User: The target is polyketide cyclase/dehydrase.

Target sequence: MKEIYTEIEINAPAGAVWSMLTDFDRFPQWNPFMKRFSGNLQEGAKLEIFINPPNSRGMTIKPEILEYEPGKKLRWLGVLGVRRLFDGEHSWTTEEINEDKTLFIQKEVFTGLLVPLGSGLLKNTATGFEMMNQALKEETEKEQ

Starting minibinder: SKDEKEKRRLQRKIKDAMIDLNHAEPDKAKAKYARKFLKYAKKLKKFKLNDEEKEFMSKVEPALPILKKFVKKYDKENQ

A model of the two together, with the target as the first chain:
Amino acid sequence: MKEIYTEIEINAPAGAVWSMLTDFDRFPQWNPFMKRFSGNLQEGAKLEIFINPPNSRGMTIKPEILEYEPGKKLRWLGVLGVRRLFDGEHSWTTEEINEDKTLFIQKEVFTGLLVPLGSGLLKNTATGFEMMNQALKEETEKEQ
Amino acid sequence: SKDEKEKRRLQRKIKDAMIDLNHAEPDKAKAKYARKFLKYAKKLKKFKLNDEEKEFMSKVEPALPILKKFVKKYDKENQ
């Protein structure tokens, strides 16, 4: 098991952050990591995400939503290749700090029998999270 | 040595097959890269392995039954 945990403070209300985060049609314009994102936000529904971390090929994944709390949390399970070999459980969480500040948390837990061989993928994913977090902050604050 | 060079090559090929498997979308492509992973793992197992190489193989071994099942299921359903 390996975990990537990132967080960033955004100087915007939680609703504004969540609105930017879930305006998927705009992802190609600002999101350097998830360049396309679509799907029905409902537990059990499938998403379609094109992930393109730096220094890596992009890939399309079709993960299943595990948890959806409107305005607060979205969590999904992505299978890379064959189930149980390399699985990623990814989450977005927004937490209100005050009416003008939000904590955005982006986390992924990797499990599977091949995870010990996948250090390069994990490194590139962590870089991608940090780039996305910063871009989300900049884009959201620009519109406030 | 020739054996040491071949063992390094096989370790690299196993990692490459894992990467390609992770990017594969259609089951045909997944089966292709699963077979490559299995082939190179089988070849590497035939060598006498030092401690580092044994540790590498310990990370590979748990995946082999799953990949074998996947390829067998795919072949049955598509042959």

Reply: Every structure and binding outcome here is a computational prediction, not an experimental measurement.

User: What does the first step, F37K in the binder, do?

Reply: It is predicted to diminish binding. F37, on helix 2, rests against the target's L114, and the lysine variant has no reliable placement. A charged side chain probably suits that leucine poorly. The starting design remains the current lead.

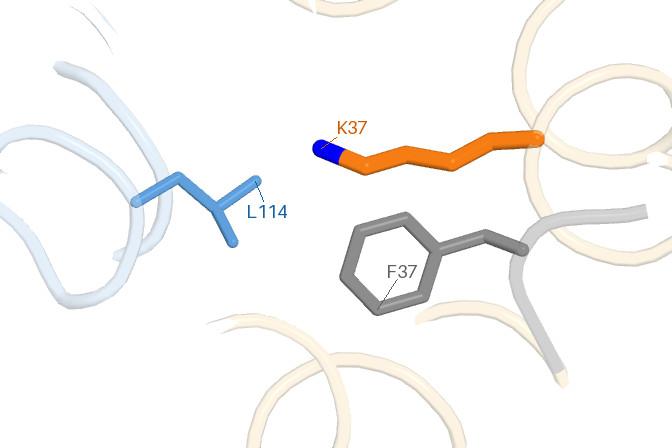
F37K beside target L114, with the old side chain gray, the new one orange and the target's residues blue. Dashes in these pictures mark polar contacts in a single prediction; a bond that most other predictions lack is treated as absent in the text.

User: What about L21I with A63V?

Reply: Predicted binding diminishes. L21, on helix 1, grazes target G81, V82 and L85, while A63, on helix 3, sits against target L114. The variant's position is uncertain. Branching near the backbone may fit badly, but neither replacement can be singled out.

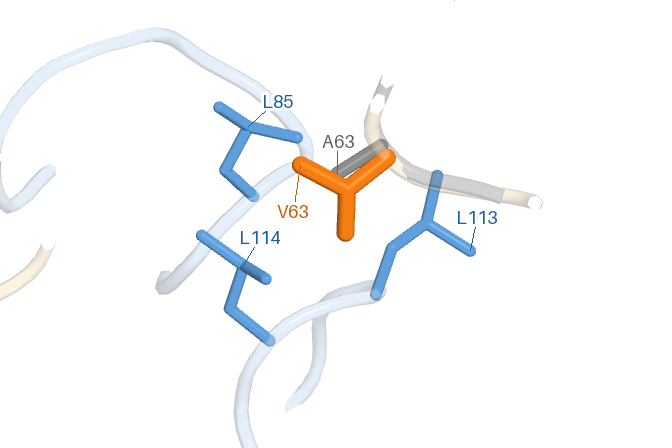
A63V, overlaid on the earlier design's pose, near target L85, L113 and L114.

User: And K59W?

Reply: Binding is predicted to stay about the same, so K59 is kept. Lysine and tryptophan both lie against target P116 and L117 from helix 3, and the large ring finds no new partner.

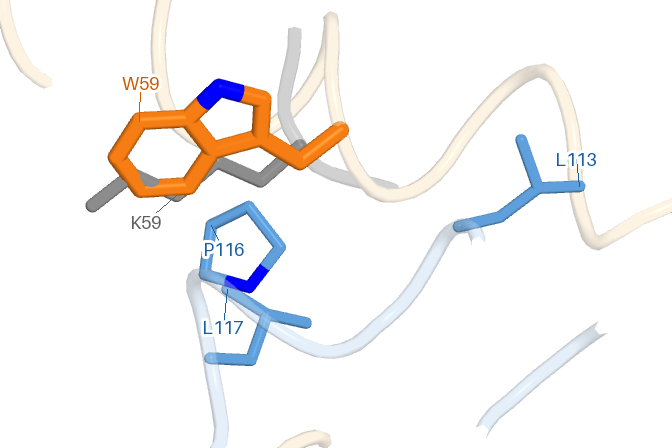
K59W with target L113, P116 and L117.

User: How does A63V fare alongside F70D?

Reply: The pair is predicted to diminish binding. On helix 3, A63 meets target L114 and F70 meets target V82, but the variant cannot be placed with confidence. Putting a charge beside valine may be costly, as may enlarging the alanine.

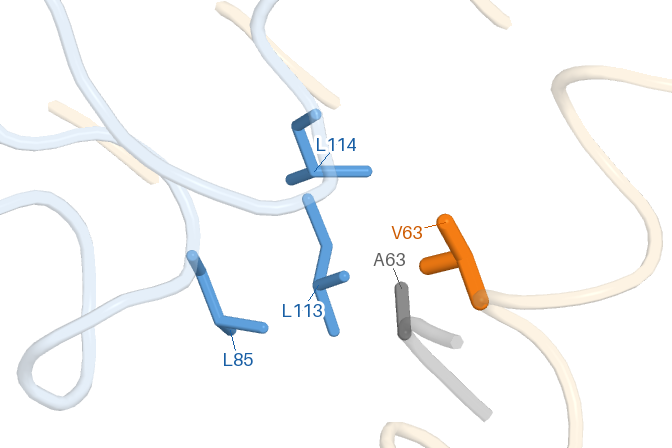
A63V among target L85, L113 and L114.

User: What happens with L21F and K59Q?

Reply: They diminish modelled binding. L21 only brushes the target, and K59 leans on target P116 and L117. No dependable arrangement emerges afterward, so crowding by the phenylalanine is only a guess.

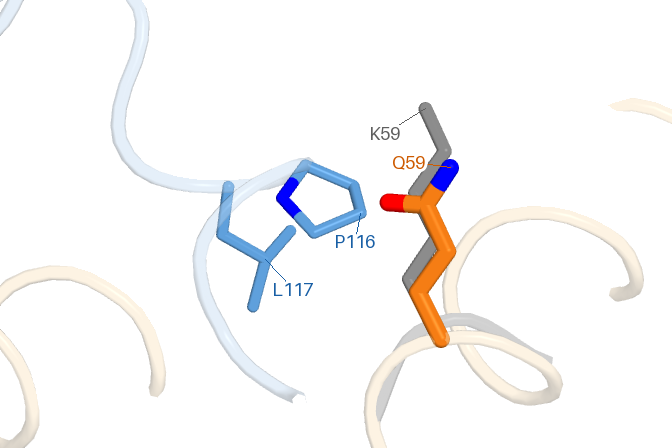
K59Q, superimposed on the earlier design's pose, beside target P116 and L117.

User: What does I66V do?

Reply: It is predicted to boost binding, and this variant becomes the current lead. Both side chains, on helix 3, contact target L85 and L113. Valine stays hydrophobic with one carbon fewer and may fit more comfortably, though the unchanged partners do not explain the gain.

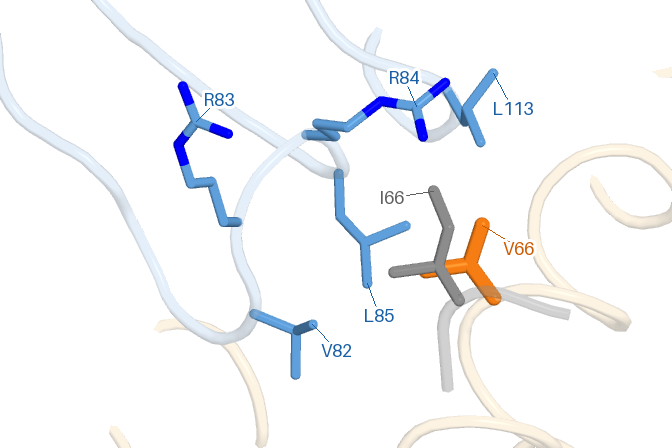
I66V with target V82, R83, R84, L85 and L113.

User: How about D20N with K59Y?

Reply: This step diminishes predicted binding and is dropped. D20, on helix 1, forms a salt bridge with target R57, which neutral asparagine hardly reaches. Y59 touches target P116 and L117, where the current lead's lysine meets only P116. Elsewhere, binder H23 loses contact with R57, and binder K30 loses its hydrogen bond to the backbone of target G81. These losses may outweigh the added contact.

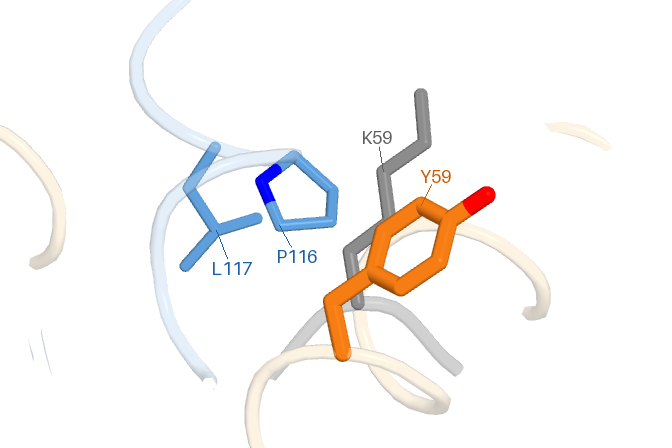
K59Y next to target P116 and L117.

User: And D20N with P26S?

Reply: Together they are predicted to boost binding greatly, and both join I66V in the current lead. The contacts do not show why. N20 again gives up the salt bridge to target R57, and binder loop position 26 has no steady target contact as proline or serine. Serine might relax the loop, but its effect is not isolated.

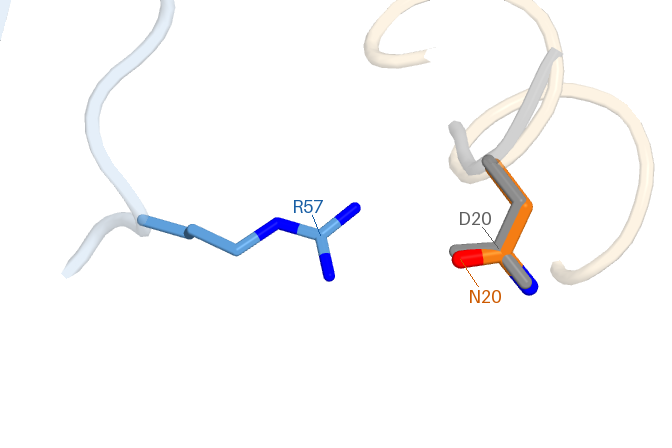
D20N beside target R57.

User: What follows from N20D with K59Y?

Reply: A large boost in binding is predicted, so the current lead now carries I66V, P26S and K59Y. The restored D20 regains its salt bridge to target R57, while Y59 covers target P116 and L117, as the preceding lysine does. Charge pairing and a ring against proline could each help. However, K59Y also appears in a losing pair, and neither replacement earns the credit alone.

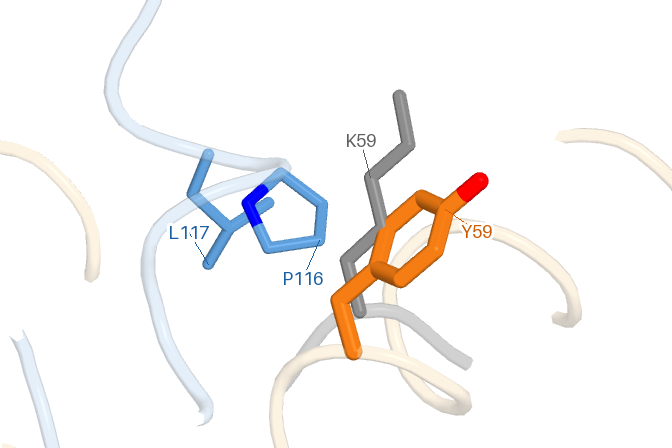
K59Y against target P116 and L117.

User: What do H23F and L67W do?

Reply: They are predicted to diminish binding sharply. H23, on helix 1, lies against target R57 and M59, and L67, on helix 3, against target L85. The variant has no trustworthy pose. Either larger ring could be too bulky for its site.

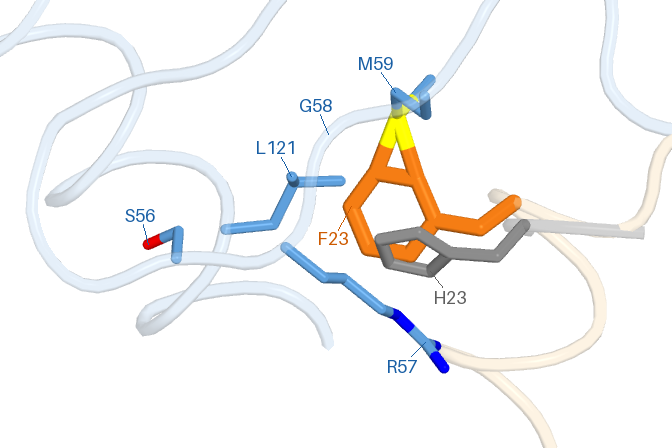
H23F with target S56, R57, G58, M59 and L121.

User: How does N22L with H23M turn out?

Reply: Predicted binding is essentially unchanged, and the current lead stands. On helix 1, L22 retains asparagine's contacts with target L80 and F86 and adds a hydrogen bond between its backbone and that of target G81. M23 still meets target R57 and M59, while binder L21 shifts from target G81 to L85. Both sites seem to tolerate these nonpolar side chains.

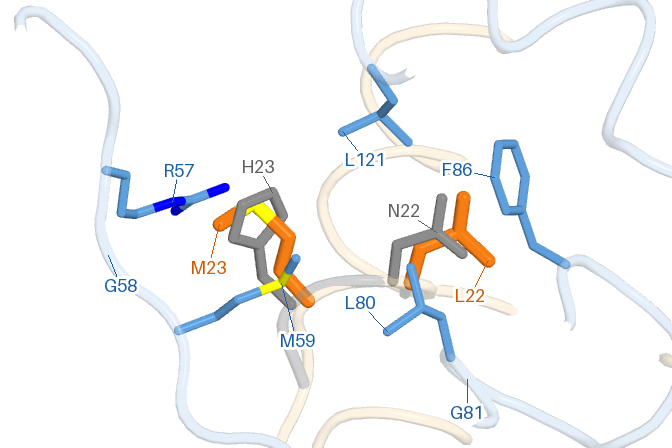
N22L and H23M amid target R57, G58, M59, L80, G81, F86 and L121.

User: And L67R by itself?

Reply: Expect a steep drop in computed binding. L67 sits against target L85, whereas the arginine variant finds no convincing placement. A long, charged side chain probably disrupts this pairing of leucines.

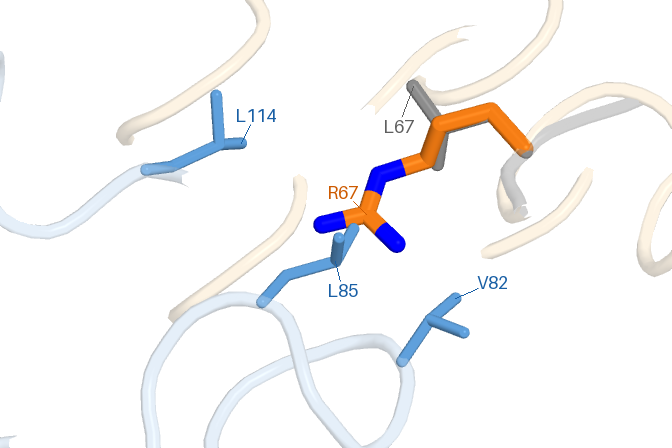
L67R, laid over the earlier design's pose, near target V82, L85 and L114.

User: What about M18Y with Y59M?

Reply: These replacements are predicted to diminish binding greatly. M18, on helix 1, nestles among target F86, L114 and L117. Tyrosine keeps the leucines and hydrogen bonds to the L114 backbone, but loses F86, as does binder N22. M59 retains target P116 and L117. Flexible methionine may fit better at position 18, though removing the ring at 59 could also matter.

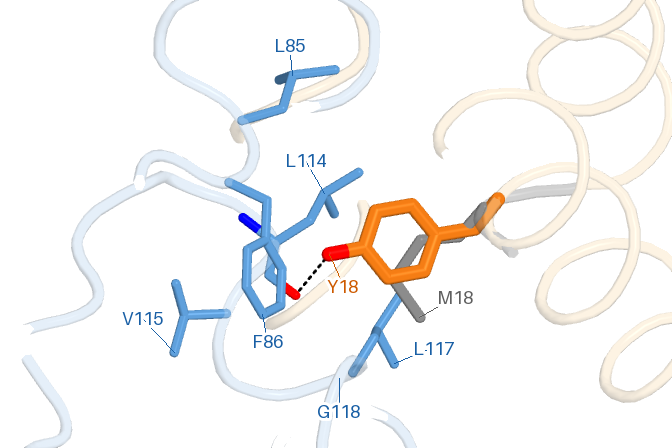
M18Y with target L85, F86, L114, V115, L117 and G118.

User: How do F56W and F70L fare?

Reply: Modelled binding diminishes severely. These helix 3 phenylalanines touch target L117 and V82, respectively, and the variant's pose is unresolved. Tryptophan may crowd the first site, or leucine may underfill the second.

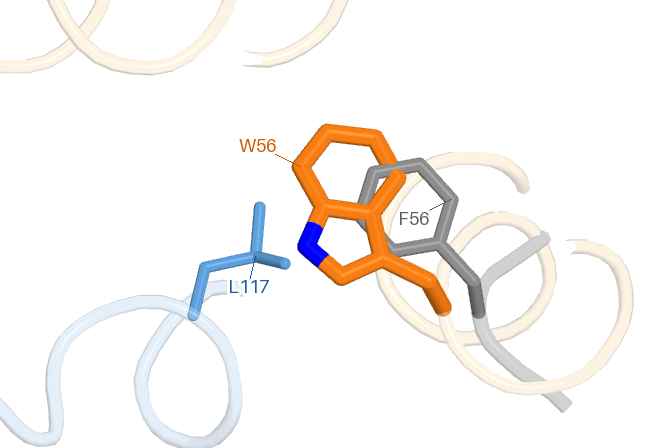
F56W beside target L117.

User: What comes of L21T with N22E?

Reply: The step is predicted to diminish binding by a wide margin. In the current lead, L21 rests on target G81, and N22 on target L80 and F86. The new contacts cannot be assigned reliably, but added polarity and charge plausibly suit this greasy patch poorly.

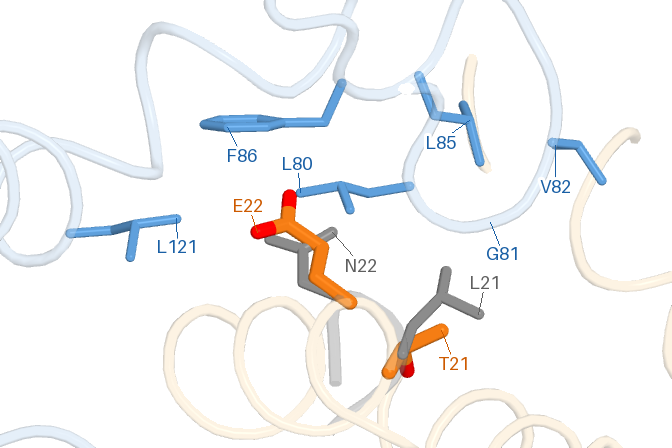
L21T and N22E near target L80, G81, V82, L85, F86 and L121.

User: And I19V with N22I?

Reply: Binding is expected to hold roughly level, so neither is carried forward. Position 19, on helix 1, only skims target R57 either way. I22 keeps target L80 and F86 and also reaches L121, with no evident net benefit.

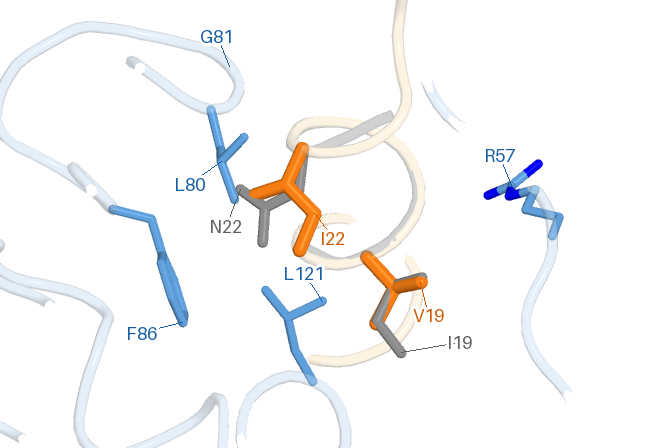
I19V and N22I with target R57, L80, G81, F86 and L121.

User: What do L21F and K30Y do?

Reply: They strongly diminish predicted binding. L21 and the helix 2 residue K30 both touch target G81, and K30 hydrogen bonds to its backbone. The variant has no clear bound position. Rings may crowd this target loop or cost that bond.

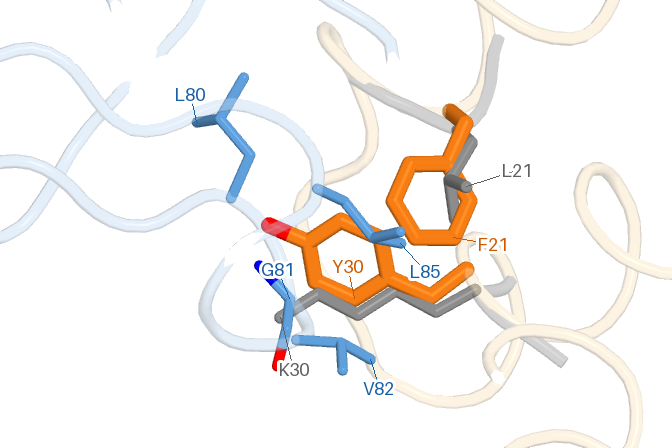
L21F and K30Y beside target L80, G81, V82 and L85.

User: Which design is best overall, and what does this target want from a binder?

Reply: The best carries P26S, K59Y and I66V. It has a confidently modelled interface and is predicted to bind far better than the start.

Final sequence: SKDEKEKRRLQRKIKDAMIDLNHAESDKAKAKYARKFLKYAKKLKKFKLNDEEKEFMSYVEPALPVLKKFVKKYDKENQ

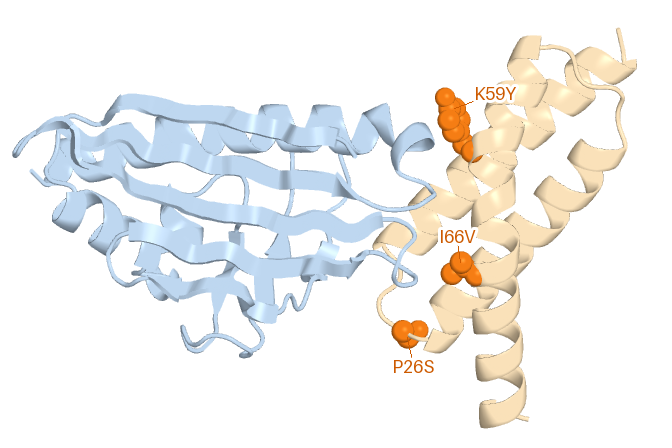
The whole final complex, with the target pale blue, the binder pale orange and side chains that differ from the start as orange spheres.

The predictions favor a closely fitted, mostly hydrophobic face. Binder M18, F37, F56 and a small A63 cover the target's L114 and L117 region, with Y59 against P116 and L117. Binder P62, a compact V66, L67 and F70 meet target L113, L85 and V82. Polar contacts come from an acidic D20 paired with target R57 and from K30 bonding to the target's G81 backbone, although the salt bridge appears dispensable in one pairing. Serine at binder position 26 accompanies both large gains without steadily touching the target.

Binder N22 and H23 face target L80, F86, R57 and M59, and in the pairs tried they tolerate leucine or isoleucine at 22 and methionine at 23. The clearest things to avoid are the positive charges tried at binder positions 37 and 67. Paired replacements also argue, less directly, against acids at 22 and 70, valine at 63, changing L21, and bulkier aromatic side chains at 18, 23, 30, 56 and 67.